# Editing a nanobody against acyl carrier protein

The starting design is a nanobody modelled against a largely helical face of its target, acyl carrier protein from Gammaproteobacteria. All structures and binding effects described here are computed, and none was measured in a laboratory.

Target sequence: MLAQETVLDKLREWMEELFEIAPEEVQLESNLASDLDVDSIDAIDLVVKIKELTGKQVNPEDFKNVRTVQDVVVVIQNMSAA

Starting nanobody: EVQLVESGGGLVQPGGSLTLSCAASGSTSSIDVMAWYRQAPGKKRELVAGIDSSGYSKYMDSVKGRFTISRDNAKNSVYLQMNSLRAEDTAVYYCAAFELYEDTIFYLEEYWGQGTLVTVSS

Structure prediction before any mutation:
């Protein structure tokens, strides 16, 4: 299982590259929609990229209750453990 | 279930234009977002443009001003008008469609076409 800080750092890189969000704004408690202005098109692309980078099958239902950066980190960690 | 069929790819000279089309069929009433992705040799697949049911659209920086995504909700079709084509635009272009969960920004289902090749070469 990847460490939380390792996953968070990767997520910061992706969010800066994909959405031009400053890495320092991406904290575990940050709400994706309200704090970081991630919209549905952004969220779609984020999940697509997570699937490509991990090489794992992602069940979109795992994202149903995702709201914060920490929620995304947990999903990625669980994929690594499988 | 949703099926996506792309058309419009081909060989074009730099500076030329192409229009890609994608028609969705099947259980299409649930589709919220449609998008075009592309994958060039040796690179990862990247989002080119996306459009939601209200007409809100987003583009990757390198295609802004050159490409236009549009959607016909009645026909469940999405189009990508590609102008001022460059060699770097050479890729397999994929149509994608997504059903969203009602109370989140994330998708429930994803559907992909088989891809159409666009080659920009002199």
């Amino acid at each position: 299982m990847l460490a939380q800080e390792t996953v968070l750092d990767k997520l910061r890189e992706w969010m800066e590259e994909l959405f031009e969000i400053a890495p320092e704004e991406v904290q575990l408690e940050s709400n994706l929609a309200s704090d970081l202005d991630v919209d549905s098109i952004d969220a779609i692309d984020l999940v697509v990229k997570i699937k490509e980078l991990t090489g794992k099958q992602v069940n979109p239902e795992d994202f149903k209750n995702v709201r914060t950066v920490q929620d995304v980190v947990v999903v990625i960690q669980n994929m690594s453990a499988a | 279930e949703v099926q996506l069929v792309e058309s419009g790819g081909g060989l074009v000279q730099p500076g030329g234009s192409l229009t890609l089309s994608c028609a969705a069929s099947g259980s299409t009433s649930s589709i919220d977002v449609m998008a075009w992705y592309r994958q060039a040799p040796g690179k990862k697949r990247e989002l080119v443009a996306g459009i939601d049911s209200s007409g809100y659209s987003k583009y990757m920086d390198s295609v802004k001003g050159r490409f236009t995504i549009s959607r016909d909700n009645a026909k469940n079709s999405v189009y990508l008008q590609m102008n001022s084509l460059r060699a770097e635009d050479t890729a397999v272009y994929y149509c994608a469609a997504f059903e969203l969960y009602e109370d989140t920004i994330f998708y429930l289902e994803e559907y992909w076409g088989q891809g159409t090749l666009v080659t920009v070469s002199s």

Numbering is sequential along each chain, not by an antibody scheme, and residues belong to the nanobody unless marked as the target's. In CDR3, F106 sits among target L32, A43, V47, F63 and V66, while F98, L100 and Y107 gather around target I44. K58 in CDR2 forms salt bridges with target D39 and D42, and the framework lies against target D45, V48, K49 and L53. Each step starts from the running best, initially this design.

1. Y101 in CDR3 rests against target E61 and K64. What does Y101H do? Predicted binding is essentially unchanged, and the running best keeps tyrosine. Histidine holds the same contacts and hydrogen-bonds to the backbone of target P60, suggesting that another flat ring can serve here.

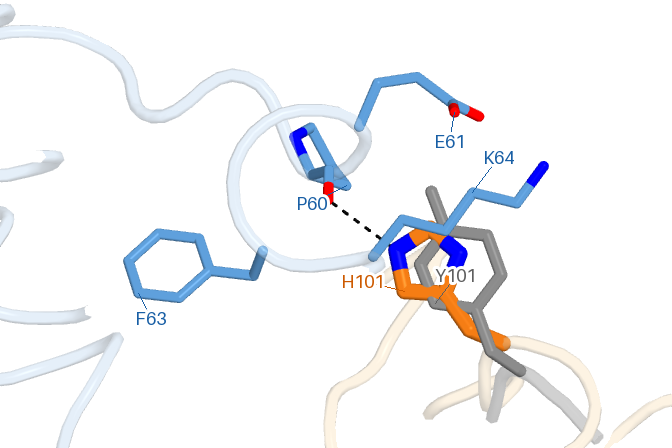
Y101H is shown with the old side chain in gray, the new one in orange, and target P60, E61, F63 and K64 in blue. These views use one predicted model apiece and draw its polar contacts as dashes; only those that persist from model to model count as bonds in the text.

2. L100 in CDR3 leans on target I44. How does L100S fare? The edit is predicted to be harmful and is dropped. Serine finds no lasting contact, probably because it is too short and polar to cover a hydrophobic side chain.

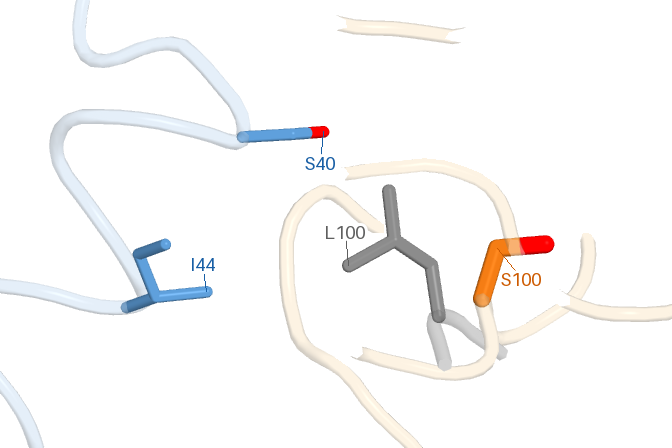
L100S is shown with target S40 and I44.

3. T104 in CDR3 only grazes target F63, K64, V66 and R67. What follows from T104S? Predicted binding is improved, and the edit joins the running best. Serine remains peripheral, but Y56 and K58 now lie against target D39, and I105 meets target S40. Removing a methyl group may let the loops settle closer.

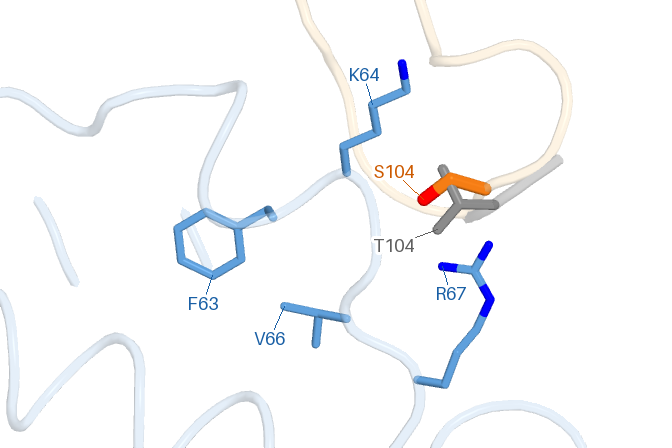
T104S is shown with target F63, K64, V66 and R67.

4. Y107 in CDR3 covers target I44 and V47. What happens with Y107D? It is computed to be unfavorable, so tyrosine stays. Aspartate touches target P60 instead, L108 takes over the vacated contacts, and Y101 loses its hold on target P60. A short, charged group probably suits this nonpolar patch poorly.

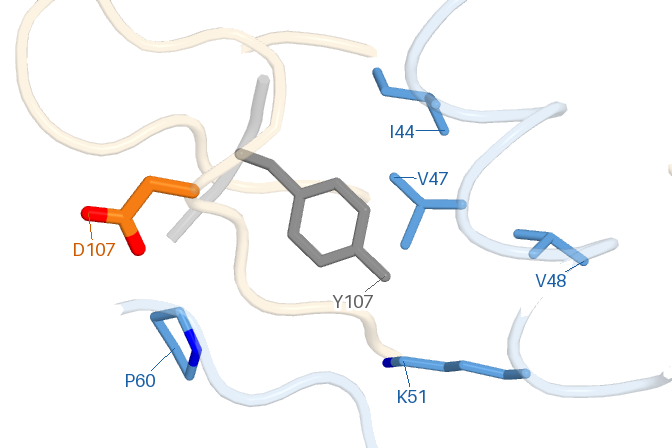
Y107D is shown with target I44, V47, V48, K51 and P60.

5. S104 brushes target F63, K64 and R67. What is the effect of S104W? The variant is inferior by the score and is set aside. Tryptophan lies against target R67, but framework K44 leaves target L53 and R45 loses its backbone hydrogen bond to target K49. The added bulk may shift the whole nanobody.

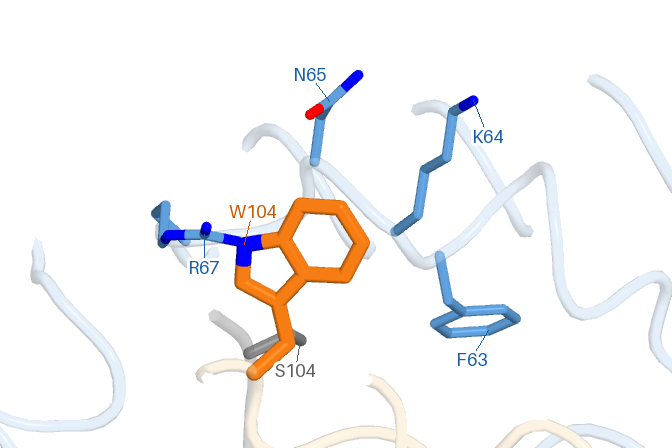
S104W is shown with target F63, K64, N65 and R67.

6. In the running best, Y101 hydrogen-bonds to the backbone of target P60 and E61 and rests on target P60 and K64. How does Y101T compare? Predicted binding is reduced, and tyrosine remains. Threonine reaches only target K64, apparently too short to span the surface a ring covers.

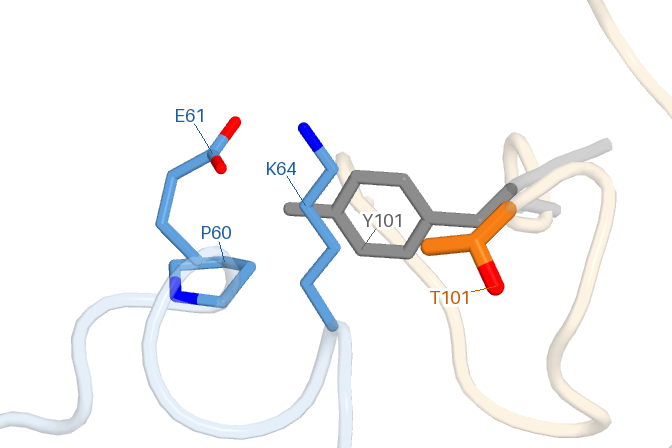
Y101T is shown with target P60, E61 and K64.

7. S57 in CDR2 skims target I41, and S104 skims target F63, K64 and R67. What does S57T/S104T bring? The pair is predicted to be harmful and is not kept. T57 has no steady partner, T104 stays marginal, and K44 parts from target L53. This fits the earlier preference for serine at 104, although S57T may contribute.

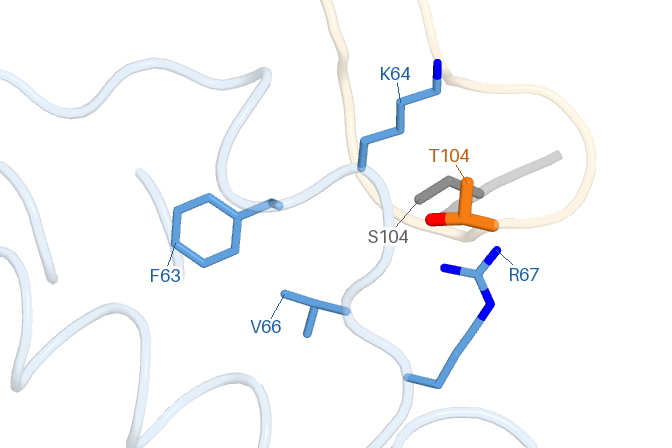
S104T is shown with target F63, K64, V66 and R67.

8. F98 in CDR3 contacts target I44 and V48. What comes of F98Y? It is computed to be favorable and enters the running best. Tyrosine keeps only target I44, while K44 gains a salt bridge with target E52, L100 reaches target S40, and I105 reaches target D39. These gains may outweigh losses such as Y37's hydrogen bond to target D45, but the contacts show no direct role for the new hydroxyl.

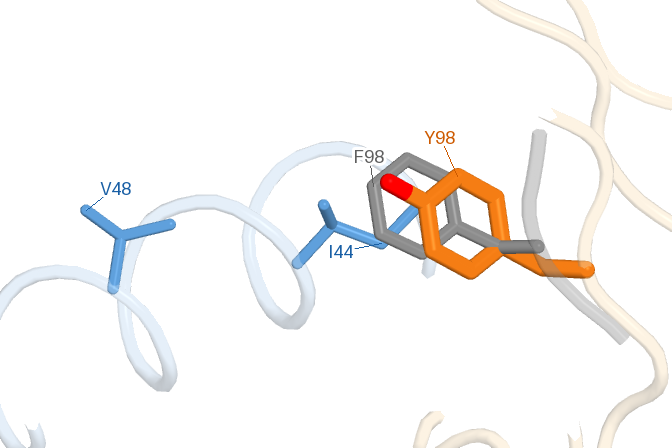
F98Y is shown with target I44 and V48.

9. I105 in CDR3 sits against target L32, V38, D39 and A43, and Y107 against target I44, V47 and P60. How does I105W/Y107M fare? Predicted binding is greatly reduced, and neither edit is kept. W105 loses target D39, M107 holds only target V47, and neighboring F106 loses target L32. Crowding at 105, loss of the ring at 107, or both could be responsible.

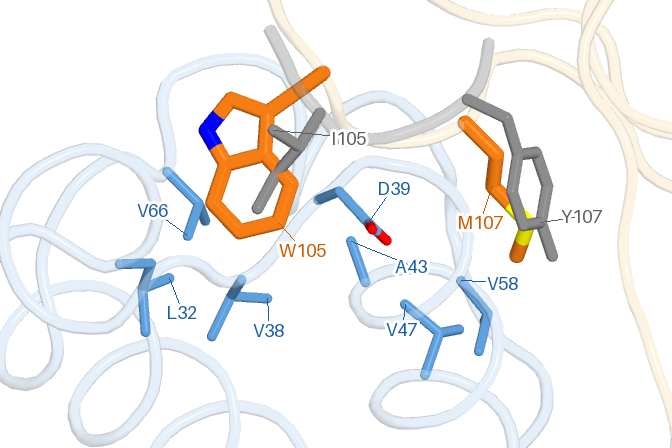
I105W/Y107M is shown with target residues including L32, V38, D39, A43 and V47.

10. Y101 lies along target P60 and K64, hydrogen-bonded to the backbone of target P60 and E61. What does Y101R do? The edit is predicted to be very harmful and is discarded. Arginine makes no stable contact, even with acidic target E61 nearby. Its flexible chain may replace a ring poorly, and target K64 may repel its charge.

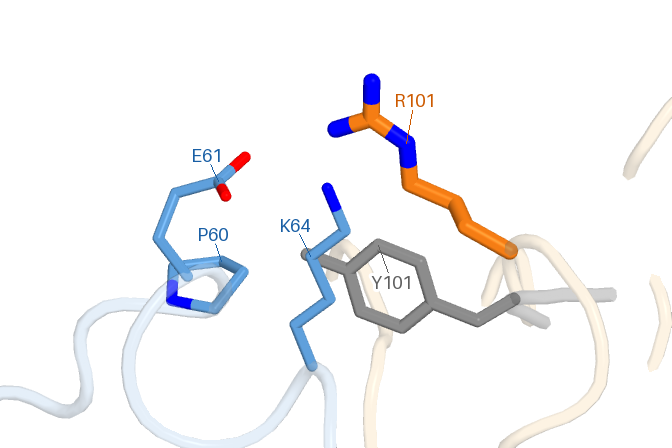
Y101R is shown with target P60, E61 and K64.

11. V33 in CDR1 lightly touches target S40, I41 and I44, and Y98 rests on target I44. What happens with V33F/Y98W? The variant is far inferior by the score, leaving the running best in place. Both new rings contact target I44, and F33 also meets target S40, but L100 loses that serine and K44 loses its salt bridge. The larger rings may crowd this patch, though their effects cannot be separated.

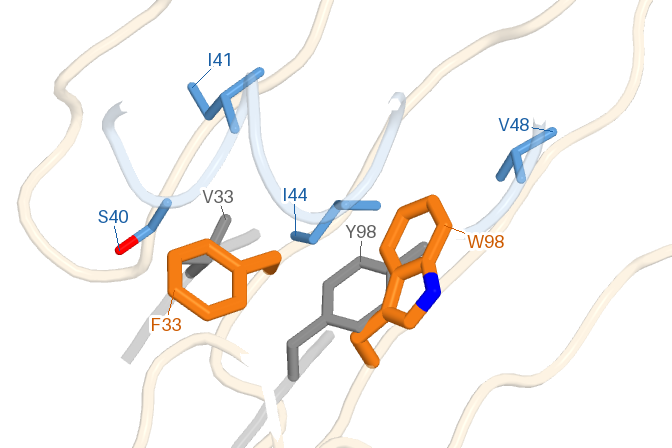
V33F/Y98W is shown with target S40, I41, I44 and V48.

12. With Y98 against target I44, what is the effect of Y98V? It is computed to be strongly unfavorable, and tyrosine stays. Valine still touches target I44, while K58 fits less closely against target D39. These modest changes hardly explain so large a drop, though a ring may fill space that valine cannot.

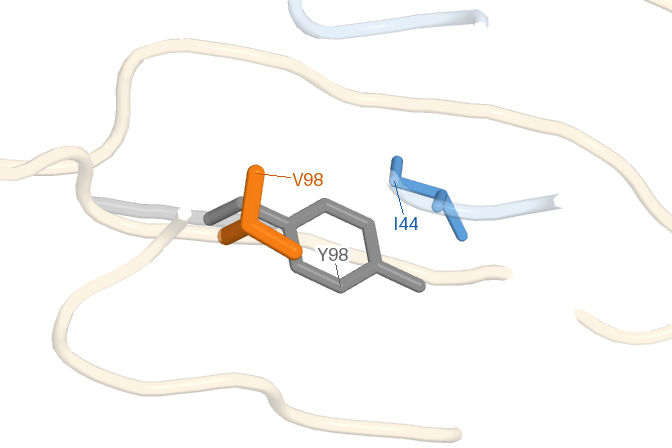
Y98V is shown with target I44.

13. I51 in CDR2 grazes target I41, while Y101 engages target P60, E61 and K64. How does I51Y/Y101V compare? Predicted binding is sharply reduced, so both edits are dropped. Y51 stays at the margin and V101 keeps only target K64. The resemblance to Y101T suggests the missing ring matters, but I51Y may add to the cost.

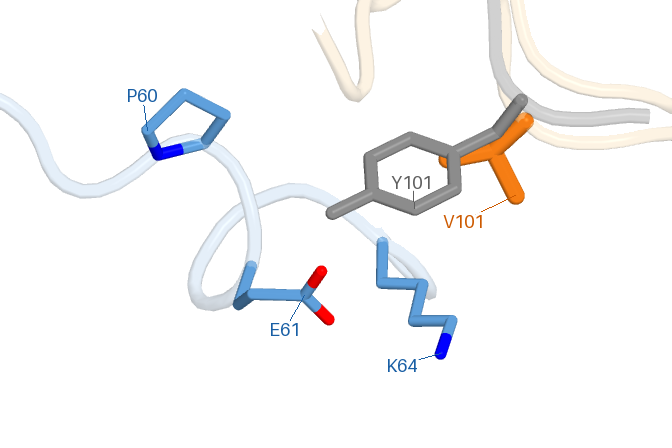
Y101V is shown with target P60, E61 and K64.

14. Y107 covers target I44, V47 and P60, and E110 in CDR3 just reaches target K51. What follows from Y107R/E110R? The pair is predicted to be severely harmful and is rejected. The complex cannot be modelled reliably, so no new contacts can be read. Lost nonpolar cover and added positive charge near target K51 are both plausible causes.

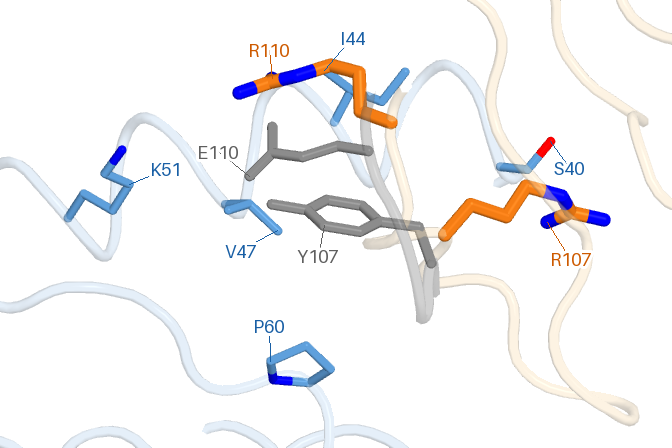
Y107R/E110R is shown with target S40, I44, V47, K51 and P60.

15. F106 nestles among target L32, A43, V47, F63 and V66. What does F106Y bring? The result is far inferior by the score, and phenylalanine remains. Tyrosine occupies the same pocket but loses target V47, and D103 loses its backbone hydrogen bond to target R67. A hydroxyl is probably costly to fit into such nonpolar surroundings.

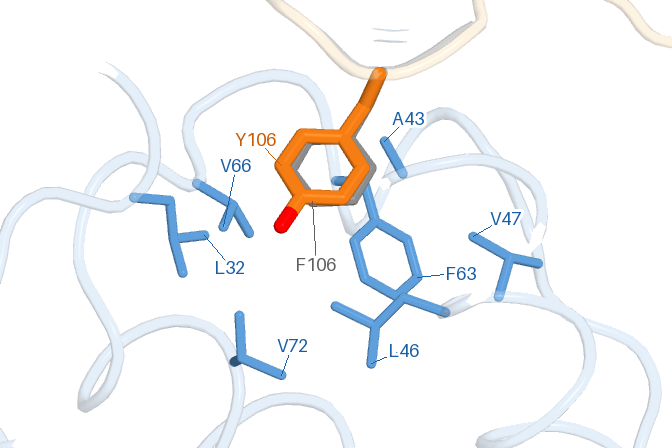
F106Y is shown with target residues including L32, A43, V47, F63 and V66.

16. With F106 in that same pocket, how does F106I fare? Predicted binding is greatly reduced, and the edit is not kept. No dependable placement of the nanobody emerges. Together with F106Y, this suggests that the pocket needs phenylalanine's flat shape as well as its hydrophobicity.

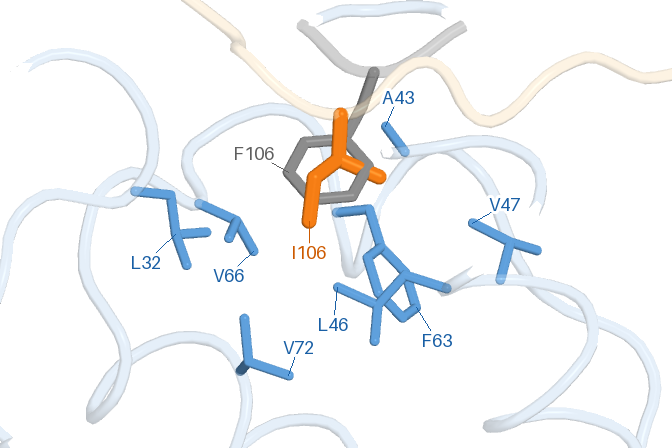
F106I is shown with target residues including L32, A43, V47, F63 and V66.

17. I51 skims target I41, and Y101 rests on target P60 and K64 while hydrogen-bonding to the target backbone. What comes of I51Q/Y101F? The pair is predicted to be helpful, and both edits join the running best. Q51 stays marginal, F101 lies against target P60, E61 and K64, and F106 gains target L46. The ring at 101 seems to matter more than its hydrogen bonds, although neither edit can be credited alone.

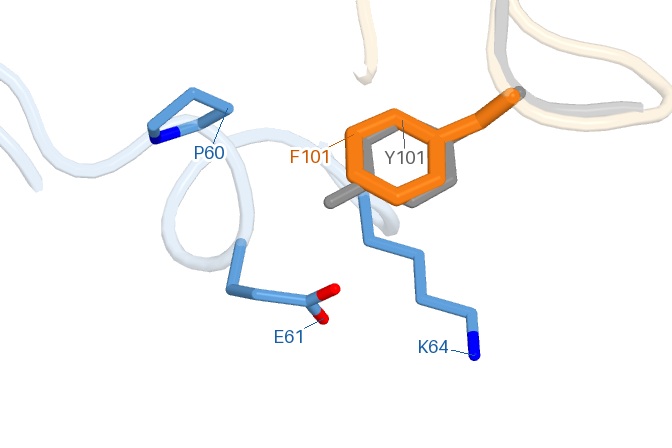
Y101F is shown with target P60, E61 and K64.

18. Y56 in CDR2 makes glancing contact with target D39 and I41. What does Y56R do? It is computed to be highly unfavorable, so tyrosine stays. Arginine remains just as loosely engaged and forms no salt bridge. D61 comes near the like-charged target E20, and D103 loses its backbone hydrogen bond to target R67, so the cost may be indirect.

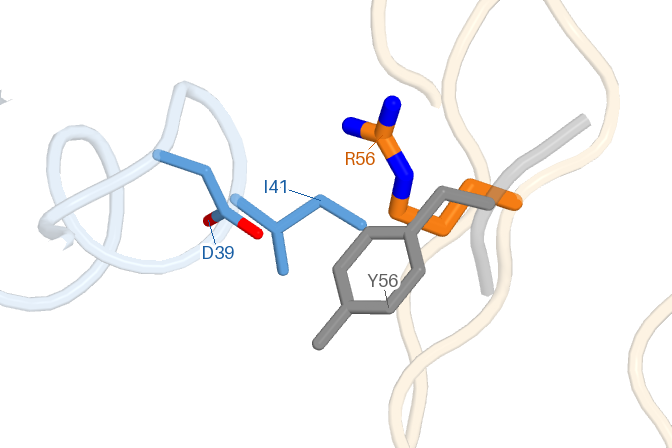
Y56R is shown with target D39 and I41.

19. Y98 contacts target I44, and I105 lies against target V38, D39, S40 and A43. What happens with Y98F/I105L? Predicted binding is reduced, and the running best stands. F98 regains target V48, while L105 gains a backbone hydrogen bond to target S40 but loses target A43. F106 also loses target L46. Undoing step 8 probably contributes, leaving leucine's own effect uncertain.

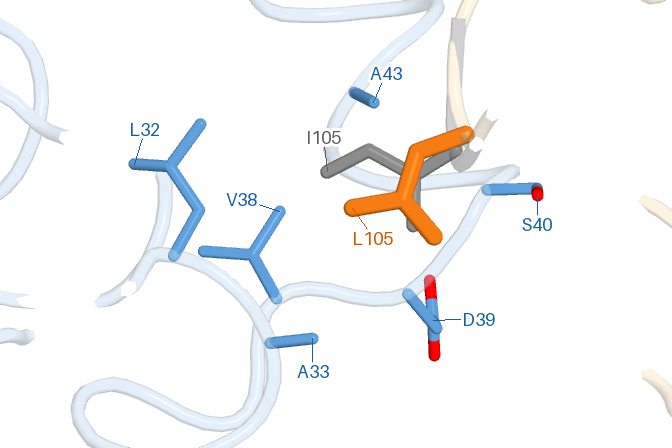
I105L is shown with target residues including V38, D39, S40 and A43.

The overall best design carries I51Q/F98Y/Y101F/T104S. It is far superior to the start by the score, and its interface is predicted with confidence.

Final nanobody: EVQLVESGGGLVQPGGSLTLSCAASGSTSSIDVMAWYRQAPGKKRELVAGQDSSGYSKYMDSVKGRFTISRDNAKNSVYLQMNSLRAEDTAVYYCAAYELFEDSIFYLEEYWGQGTLVTVSS

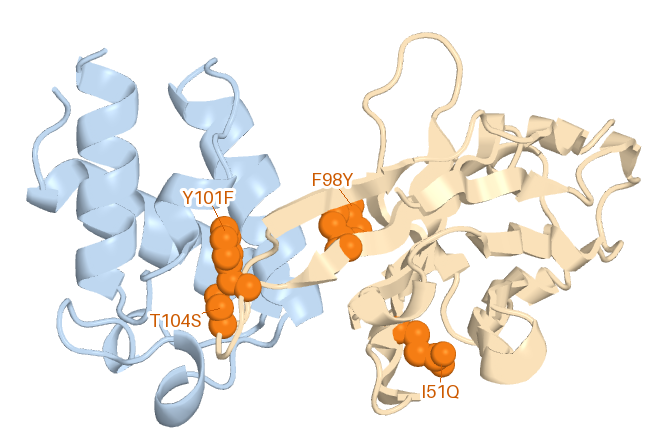
The final complex is shown with the target in pale blue, the nanobody in pale orange, and the I51Q/F98Y/Y101F/T104S side chains as orange spheres.

Against this target, the predictions favor an interface carried by aromatic and nonpolar CDR3 side chains. At its center is phenylalanine at 106, in the pocket of target L32, A43, L46, V47, F63 and V66. Around it they favor tyrosines at 98 and 107 over target I44, leucine at 100, and a flat ring at 101 along target P60, E61 and K64. Small serine is preferred at 104. The best design also retains I105 beside target V38 and A43, D103's backbone hydrogen bond to target R67, and K58's salt bridges with target D39 and D42, though no step tests these separately.

The predictions disfavor adding a hydroxyl at 106, adding bulk at 104, and replacing the rings at 98, 101, 106 or 107 with nonaromatic side chains. Every variant that introduces arginine is computed to be much worse, even when an acidic target residue is nearby. What they favor is a close fit to the target's nonpolar surface, with the existing K58 charge pairing left in place.